The surface this nanobody covers is made of strands, an acidic loop and the edge of a helix, with charged side chains lying beside hydrophobic ones. It belongs to a threonyl-tRNA synthetase editing domain-containing protein from an unclassified Candidatus Bathyarchaeota archaeon. All structures and binding outcomes here are computer predictions, not measurements.

Target sequence: MVRISHGKLWPSWQLPPARLTRLPWAVRVKRLSTSHLRRWALRLLLIHASRFWWRIRGPARGLAVKDDPEPEEADLKDVVVCFTAVEKGDGVFHAELVNKAKGEVLKFAERIGCRRVVVYPYAHLSTELARPETALVVLKAFEEALRAEGLVVIRSPFGYYKEFLLHCKGHPLSEAFREIRP

Starting nanobody: QVQLQESGGGLVQAGGSLRLSCTASGRTLGYYSVGWFRQAPGKDREFVAAIGLDGSDTDNAGSVKGRFTISRDNAKNTVYLQMNSLKPEDTAVYYCAAVAGFYGTKESDYKYWGQGTQVTVSS

The two are predicted to dock like this:
């Protein structure tokens, strides 16, 4: 099930400068608010699996965006499963976020010696999800960026309930969590 | 569901060439590996060649290595088997097969199958 969350993203910079008696706090509020405006992230849970299988059961309820449901089922061996959550705001800086996320996947894949990757949409990594249309754009860009690096990539369809089986290999390097910010 | 259709089979003289095509409908082949198998009369179906998702990862059975080349054109949703230096022992029904993900060399590794195309190599 994909969860959509709403949040407040930007505090205002809008207060005009006051004369000398009032100016400093308005400037400080503007500077302080910038740090809160960069809370966007991609969250990745990377697992080196001996087996990963999924099968679509049906479309997720309440989503306006529909991804191609292909492949509806896959049964994969010796892959990196990249469980991916796209957080609100990520679509605005998606190229930078995607490039950084790509770098983390490449490091993980190189360390374990596996060039096969599944991009698997997995909303349960976050409570502050992007809008579905933004999530799909980011997921497709991420898939393409990984493929451009020579990885063999499958993206599991977005917006569907799925069964899955996962057998994590369980070696010391087989799991990693990454939070990717601009 | 992926539906596969082979074409390009026929009668050819020994030493000749044929190019088989496997075209998918209903779904794109972009997430599918494709294999070719063949079955001669009275024999089990055997692996011929396979190609992975990105087209650069291929495998050939030893009996056809150096003579057969597998390739793919995702824009045309088609996989090709170029068969050169054909021999009478290459006579068989040729099948293409597909699986989401990565290829193998066994029939059981593949989920979707075409109906086959006859290749006959005369001496």
């Amino acid at each position: 099930m994909v969860r959509i969350s709403h949040g407040k993203l930007w505090p205002s910079w809008q207060l005009p400068p006051a004369r000398l008696t009032r100016l400093p706090w308005a400037v400080r509020v503007k500077r302080l608010s910038t740090s809160h405006l960069r809370r966007w992230a991609l969250r990745l849970l990377l697992i080196h699996a001996s087996r990963f299988w999924w099968r679509i059961r049906g479309p997720a309820r309440g989503l306006a965006v529909k991804d191609d449901p292909e492949p509806e089922e896959a049964d994969l061996k010796d892959v990196v499963v990249c469980f991916t959550a796209v957080e609100k705001g990520d679509g605005v800086f998606h190229a930078e976020l995607v490039n950084k996320a790509k770098g983390e996947v490449l490091k993980f894949a190189e360390r374990i010696g596996c060039r096969r990757v599944v991009v698997y949409p997995y909303a349960h990594l976050s409570t502050e999800l992007a809008r579905p249309e933004t999530a799909l754009v980011v997921l497709k860009a991420f898939e393409e960026a990984l493929r451009a690096e020579g990885l063999v990539v499958i993206r599991s369809p977005f917006g569907y309930y799925k069964e899955f089986l996962l057998h994590c290999k369980g070696h010391p390097l087989s799991e990693a969590f990454r939070e990717i910010r601009p | 569901q992926v539906q596969l259709q082979e074409s390009g089979g026929g009668l050819v003289q020994a030493g000749g060439s044929l190019r088989l095509s496997c075209t998918a409908s209903g779904r794109t082949l972009g997430y599918y590996s494709v294999g070719w198998f063949r079955q001669a009369p009275g024999k089990d179906r055997e692996f011929v060649a396979a190609i992975g998702l990105d087209g650069s990862d291929t495998d050939n059975a030893g009996s056809v290595k150096g003579r057969f080349t597998i390739s793919r054109d995702n824009a045309k949703n088609t996989v090709y088997l170029q068969m050169n230096s054909l021999k009478p022992e290459d006579t068989a029904v040729y099948y293409c097969a597909a699986v989401a993900g990565f290829y193998g060399t066994k029939e059981s590794d593949y989920k979707y199958w075409g109906q086959g195309t006859q290749v006959t190599v005369s001496s």

Numbering runs sequentially along each chain, without an antibody numbering scheme. At the start, the binder's CDR1 loop lies against target E70 to E72 and reaches E143 and I154. CDR2 meets target V152 and I154, while CDR3 spans P71 to V79 and extends to R116 and V152. Each variant makes replacements in the parent, meaning the best binder so far, and is compared with it.

## Variant 1: position 32

Q: What does Y32K, in CDR1, do to binding?

A: It is expected to reduce affinity sharply, so the parent stays. Binder Y32 packs against target E70 and hydrogen-bonds to it, whereas the lysine variant cannot be placed on the target with confidence. A positive charge might seem ideal beside a glutamate, but a flexible lysine probably cannot substitute for the ring's shape.

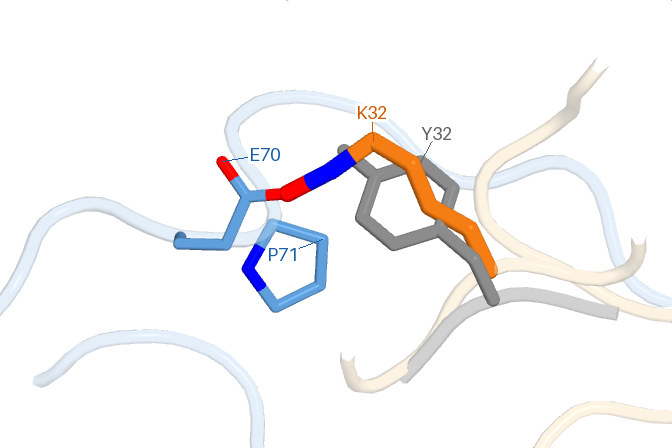
Y32K beside target E70 and P71, with the old side chain in gray, the new one in orange and target residues in blue. Dashes in these pictures mark polar contacts in a single prediction; the description keeps to bonds found in a majority of the models.

## Variant 2: position 101

Q: How does G101M, in CDR3, fare?

A: The replacement is expected to enhance affinity, and this variant becomes the parent. Binder G101 only grazes target L76 and I154, while methionine packs against D75. Binder A100 also gains a backbone-to-backbone hydrogen bond with target D75, and binder D54 settles against target V152. The added side chain may help seat the loop along the strand.

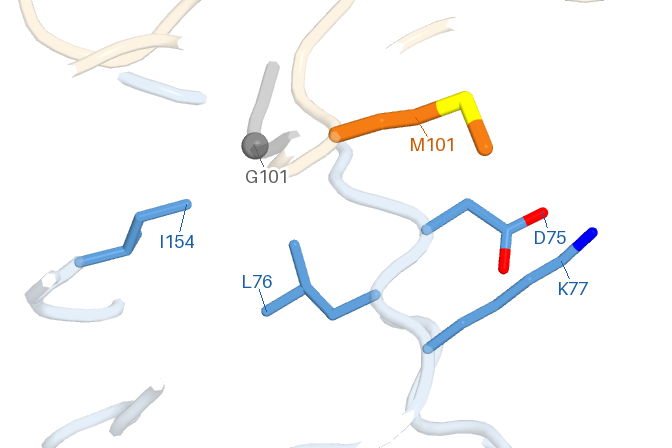
G101M with target D75, L76, K77 and I154.

## Variant 3: position 104

Q: What follows from G104E, further along CDR3?

A: Enhanced affinity is expected, and G104E joins G101M in the parent. Neither residue holds a steady target contact in this comparison, and binder R27 loses its salt bridge to target E70. The contacts do not explain the gain.

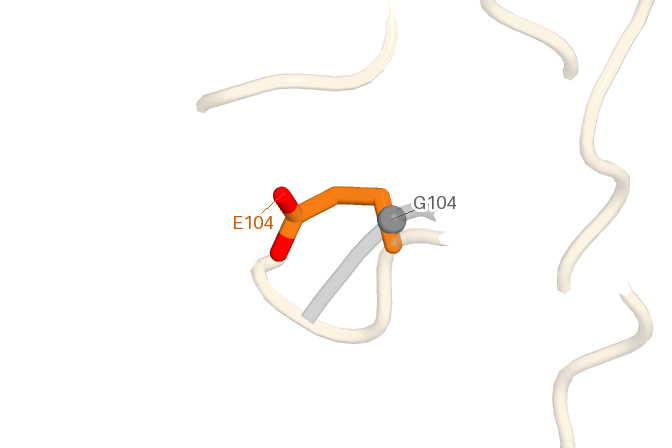
G104E, with no target residue near enough to draw.

## Variant 4: positions 53 and 101

Q: What happens with L53I/M101G, which alters CDR2 and restores the CDR3 glycine?

A: The pair is expected to enhance affinity, giving a new parent that differs from the start by L53I/G104E. Binder I53 packs on target V152 and I154, as leucine does. Returning to glycine gives up the packing on target D75, and binder A100 loses its hydrogen bond there. However, binder F102 gains target V153, and binder R27 recovers its bridge to E70. Branched isoleucine may fit the hydrophobic strand better, but neither replacement can take the credit alone.

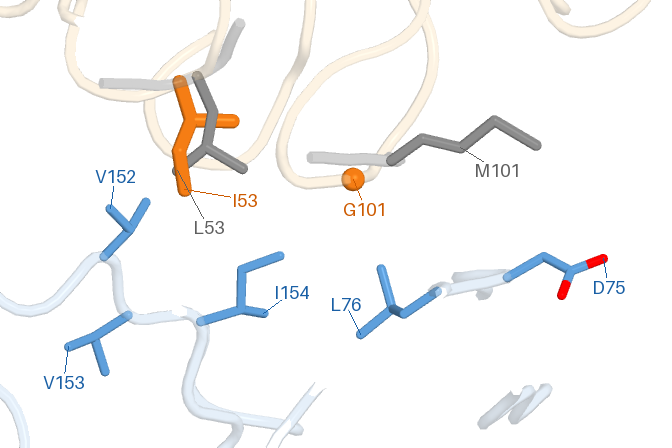
L53I/M101G with target D75, L76, V152, V153 and I154.

## Variant 5: positions 28 and 53

Q: How does T28R/I53V, spanning CDR1 and CDR2, compare?

A: Predicted affinity is about the same, and the parent is kept. Binder T28 has no steady contact, and arginine there merely brushes target E70. The shorter V53 loses isoleucine's packing on target V152 and I154, keeping only a faint touch of V152. The effects may be small or may cancel.

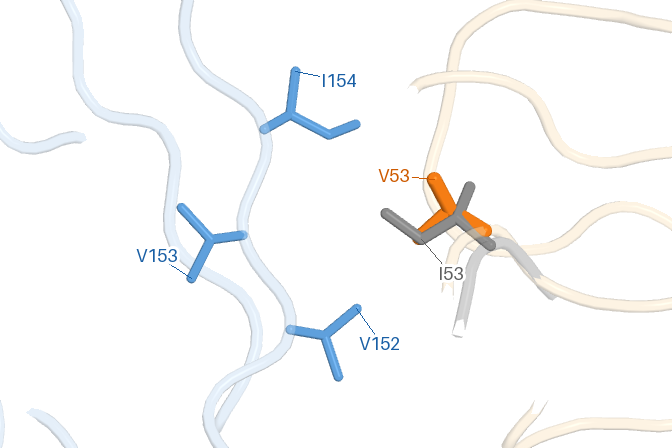
I53V with target V152, V153 and I154.

## Variant 6: position 106

Q: What is the effect of K106S in CDR3?

A: This replacement is expected to reduce affinity and is dropped. Neither lysine nor serine steadily touches the target. Elsewhere, binder D54 loses target V152 and binder F102 loses V153, while binder Y103 gains a backbone hydrogen bond to target R116 and binder D109 pairs with K77. Any effect is probably indirect.

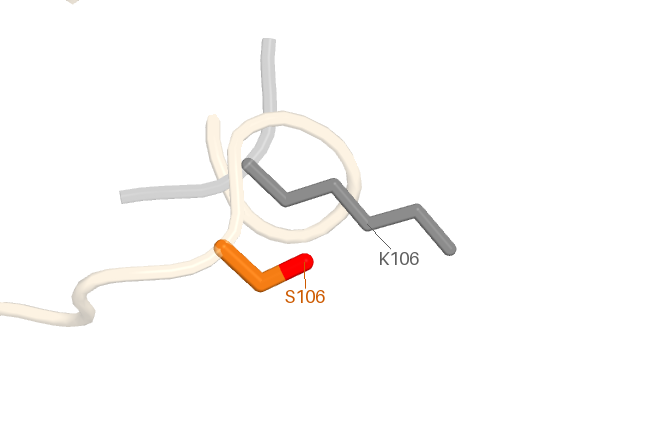
K106S, with no target residue within drawing range.

## Variant 7: position 101

Q: What does G101R bring to CDR3?

A: Affinity is expected to stay level, so glycine remains. Where glycine hardly meets the target, arginine packs on D75, forms a salt bridge with it and hydrogen-bonds to its backbone. Binder F102 meanwhile loses target V153. New polar contacts may only repay the cost of shedding water and immobilizing a long side chain.

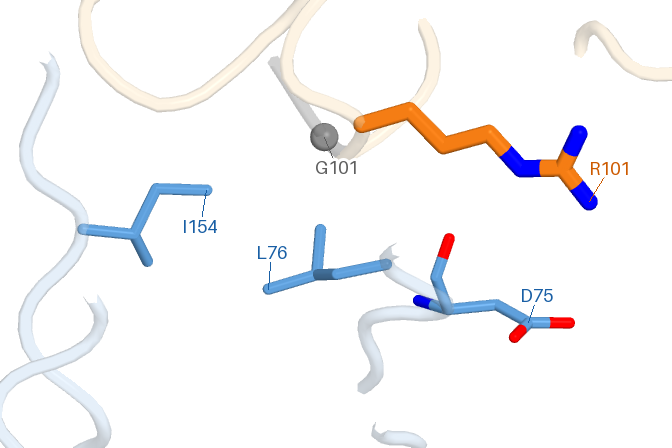
G101R with target D75, L76 and I154.

## Variant 8: position 102

Q: How does the design respond to F102W in CDR3?

A: Little change in affinity is expected, and the parent stands. Binder F102 lies in a largely hydrophobic patch of target L76, V79, R116, V118, V152, V153 and I154. Tryptophan keeps most of this, loses V118 and V153, and adds packing on K77 and a hydrogen bond to its backbone. The patch seems to accept either ring.

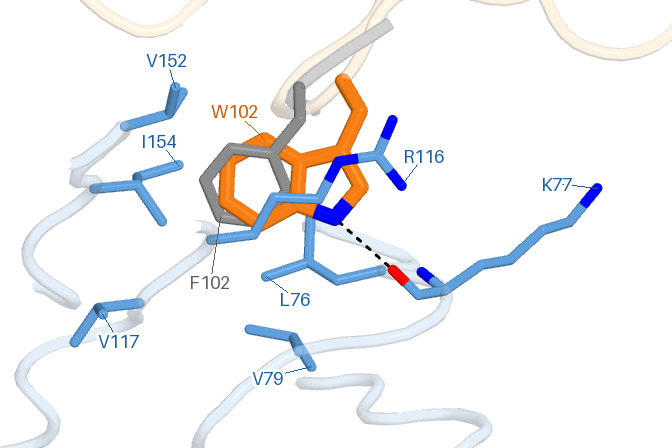
F102W among target L76, K77, V79, R116, V117, V152 and I154.

## Variant 9: position 104

Q: What comes of E104L in CDR3?

A: A large reduction in affinity is expected, so glutamate stays. In the current parent, binder E104 forms a salt bridge with target K77, while leucine finds no steady contact. Binder Y32 also loses its packing on target E70, although binder Y103 gains contacts with R116. An acid plausibly suits this spot near a lysine, though the bridge is not seen when G104E first appears.

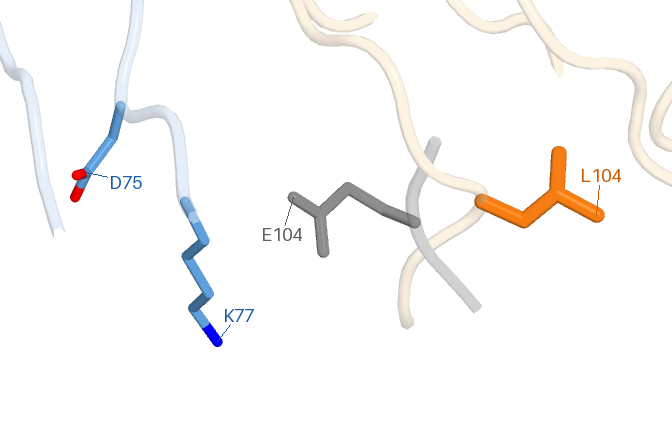
E104L near target D75 and K77.

## Variant 10: position 53

Q: What does I53W do in CDR2?

A: It is expected to reduce affinity greatly and is not kept. Binder I53 rests on target V152 and I154, but tryptophan leaves the complex without a reliable predicted arrangement. Since leucine, isoleucine and valine are all accommodated, the large ring is probably too bulky.

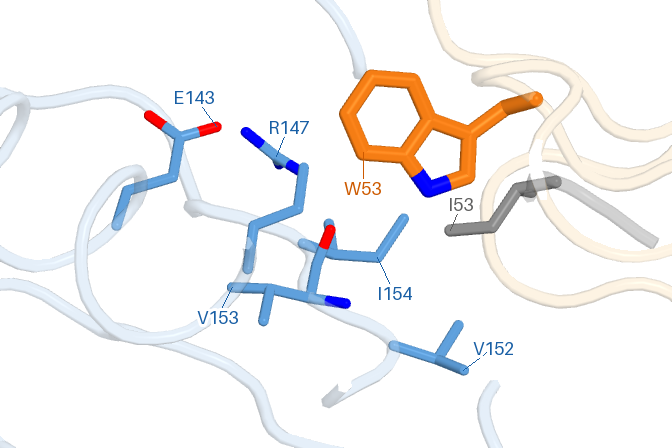
I53W with target E143, R147, V152, V153 and I154.

## Variant 11: positions 27 and 106

Q: How does R27L/K106S, in CDR1 and CDR3, turn out?

A: The pair is expected to leave affinity roughly unchanged, and the parent remains. Binder R27 packs on target E70 and forms salt bridges with E70 and E72, whereas leucine only skims E70. Position 106 still has no steady contact. Binder Y31 loses target E143 and I154, and binder Y32 loses its hydrogen bond to E70. New hydrogen bonds from binder T28 to target E70 and from binder Y103 to R116 may compensate, but the contacts leave unclear why the pair fares better than K106S alone.

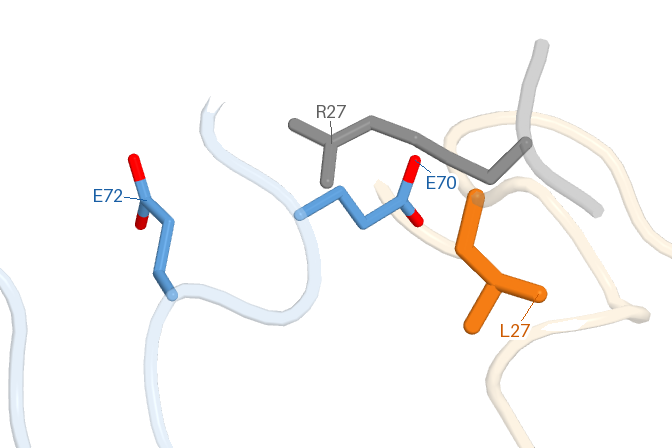
R27L beside target E70 and E72.

## Variant 12: positions 55 and 99

Q: What results from G55P/V99I, in CDR2 and CDR3?

A: Reduced affinity is expected, and neither replacement is carried forward. Neither position steadily contacts the target, before or after. Yet binder Y31 loses target E143 and I154, and binder D54 loses V152, despite new polar links from CDR3 to target R116 and K77. A rigid proline or a bulkier isoleucine could reshape the loops, but their effects cannot be separated.

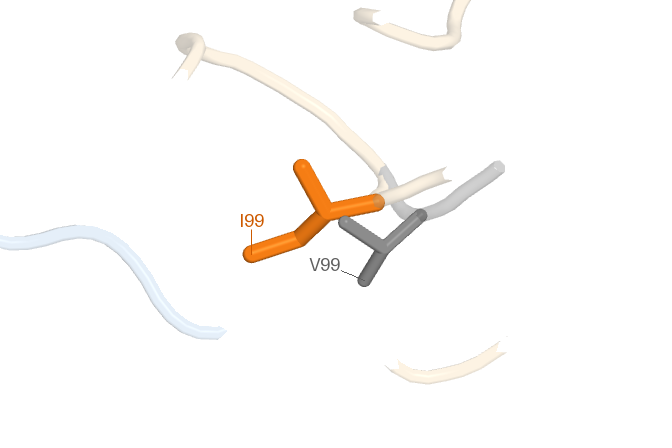
V99I, with no target residue close enough to show.

## Variant 13: position 27

Q: How does R27M, in CDR1, compare with the parent?

A: Methionine is expected to reduce affinity, so arginine is retained. The salt bridges to target E70 and E72 disappear, leaving a glancing contact with E70, while binder T28 again gains hydrogen bonds to E70. Positive charge seems useful against this acidic loop, although R27L/K106S suggests it is not indispensable.

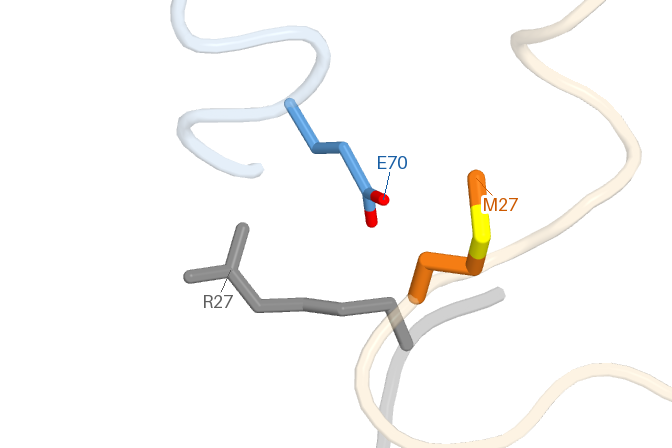
R27M near target E70, with the old binder laid onto the new pose.

## Variant 14: position 111

Q: What happens with K111Y, near the end of CDR3?

A: Affinity is expected to fall steeply, and the parent is unchanged. Binder K111 forms a salt bridge with target E73, which tyrosine can only pack against. Binder D54 also loses target V152, and binder F102 loses V153 and I154. The ring probably both sacrifices a charge pair and disturbs how the binder sits.

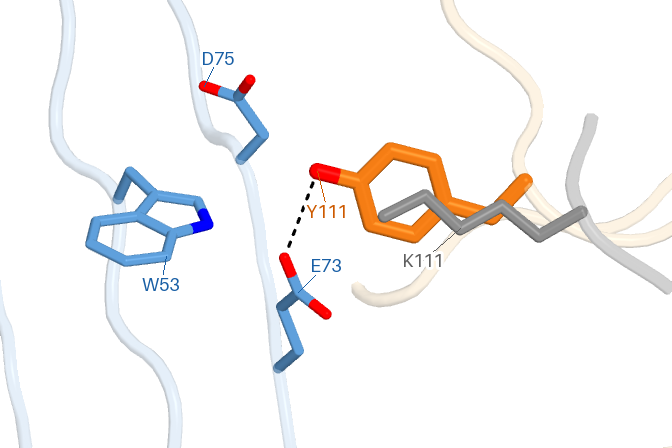
K111Y with target W53, E73 and D75.

## Variant 15: positions 31 and 102

Q: What does Y31L/F102W, in CDR1 and CDR3, produce?

A: The combination is expected to reduce affinity and is set aside. Leucine keeps binder Y31's packing on target E70 and P71 but loses I154 and the hydrogen bond to E143. Binder W102 again trades target V118 and V153 for a hydrogen bond to the K77 backbone. Salt bridges appear from binder D57 to target R115 and from binder D109 to K77. Since F102W alone is about neutral, Y31L is the likelier cause.

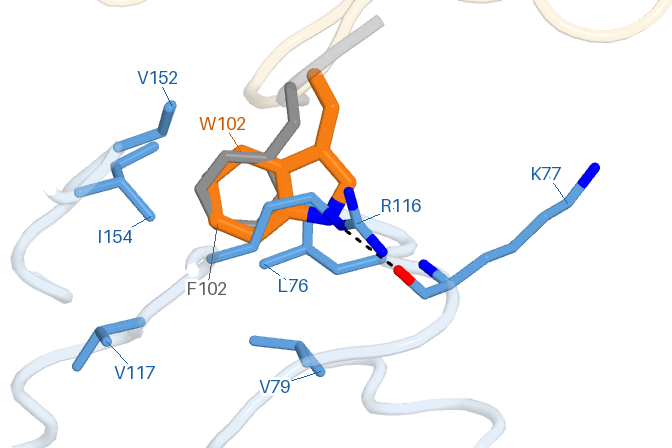
F102W with target L76, K77, V79, R116, V117, V152 and I154.

## Variant 16: position 111

Q: What is the outcome of K111T in CDR3?

A: Threonine is expected to reduce affinity, so lysine stays. The bridge to target E73 goes, with no steady contact in its place. Binder F102 loses target V153, while binder D109 gains a bridge to K77. With both a small and a large neutral residue faring worse, lysine's charge and reach appear to matter.

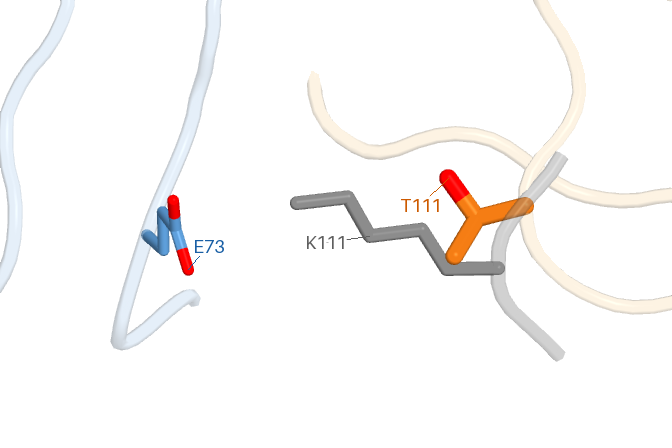
K111T beside target E73.

## Variant 17: position 31

Q: What does Y31F, which removes a hydroxyl from CDR1, do?

A: It is expected to reduce affinity substantially, and tyrosine is kept. Phenylalanine still packs on target E70 and P71 but loses I154 and the hydrogen bond to E143. Binder I53 and D54 lose target V152, and binder F102 loses V153, though binder D109 gains a bridge to K77. The hydroxyl may help position the binder, even if R27L/K106S tolerates losing its hydrogen bond.

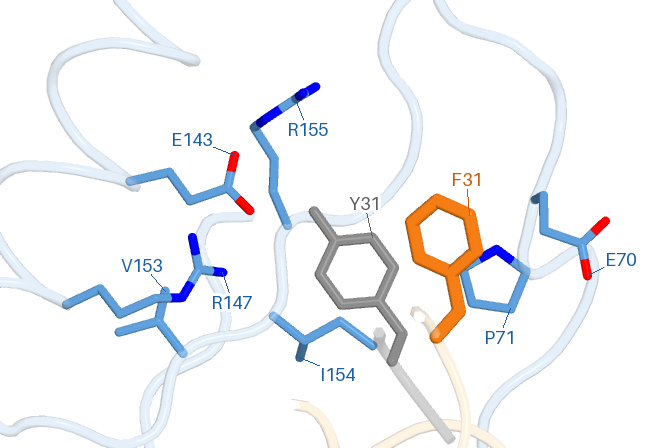
Y31F with target E70, P71, E143, R147, V153, I154 and R155.

## What this target wants

The best design overall is L53I/G104E, from variant 4. It is expected to bind far more strongly than the starting nanobody, and its interface is predicted with confidence.

Final nanobody: QVQLQESGGGLVQAGGSLRLSCTASGRTLGYYSVGWFRQAPGKDREFVAAIGIDGSDTDNAGSVKGRFTISRDNAKNTVYLQMNSLKPEDTAVYYCAAVAGFYETKESDYKYWGQGTQVTVSS

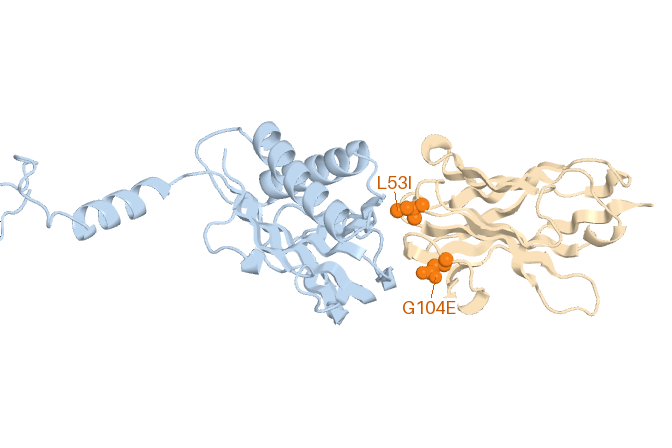
The whole final complex, with the target in pale blue, the binder in pale orange and side chains that differ from the start as orange spheres.

The predictions favor a hydrophobic center surrounded by matched polar groups. Binder 102 suits an aromatic residue, phenylalanine or tryptophan, against target L76, V79 and V152. Binder 53 suits a modest aliphatic side chain such as isoleucine on target V152 and I154. Tyrosines are favored at binder 31, reaching target E143, and at 32, against E70. Around these, the predictions prefer lysine at 111 for target E73, glutamate at 104 for K77 and, less firmly, arginine at 27 for E70 and E72. Position 101 is permissive.

They disfavor tryptophan at 53, lysine at 32, losing the hydroxyl at 31, leucine at 104 and neutral residues at 111. Replacements away from the contact surface, such as K106S or G55P/V99I, can also lower predicted affinity, and extra contacts alone do not reliably raise it.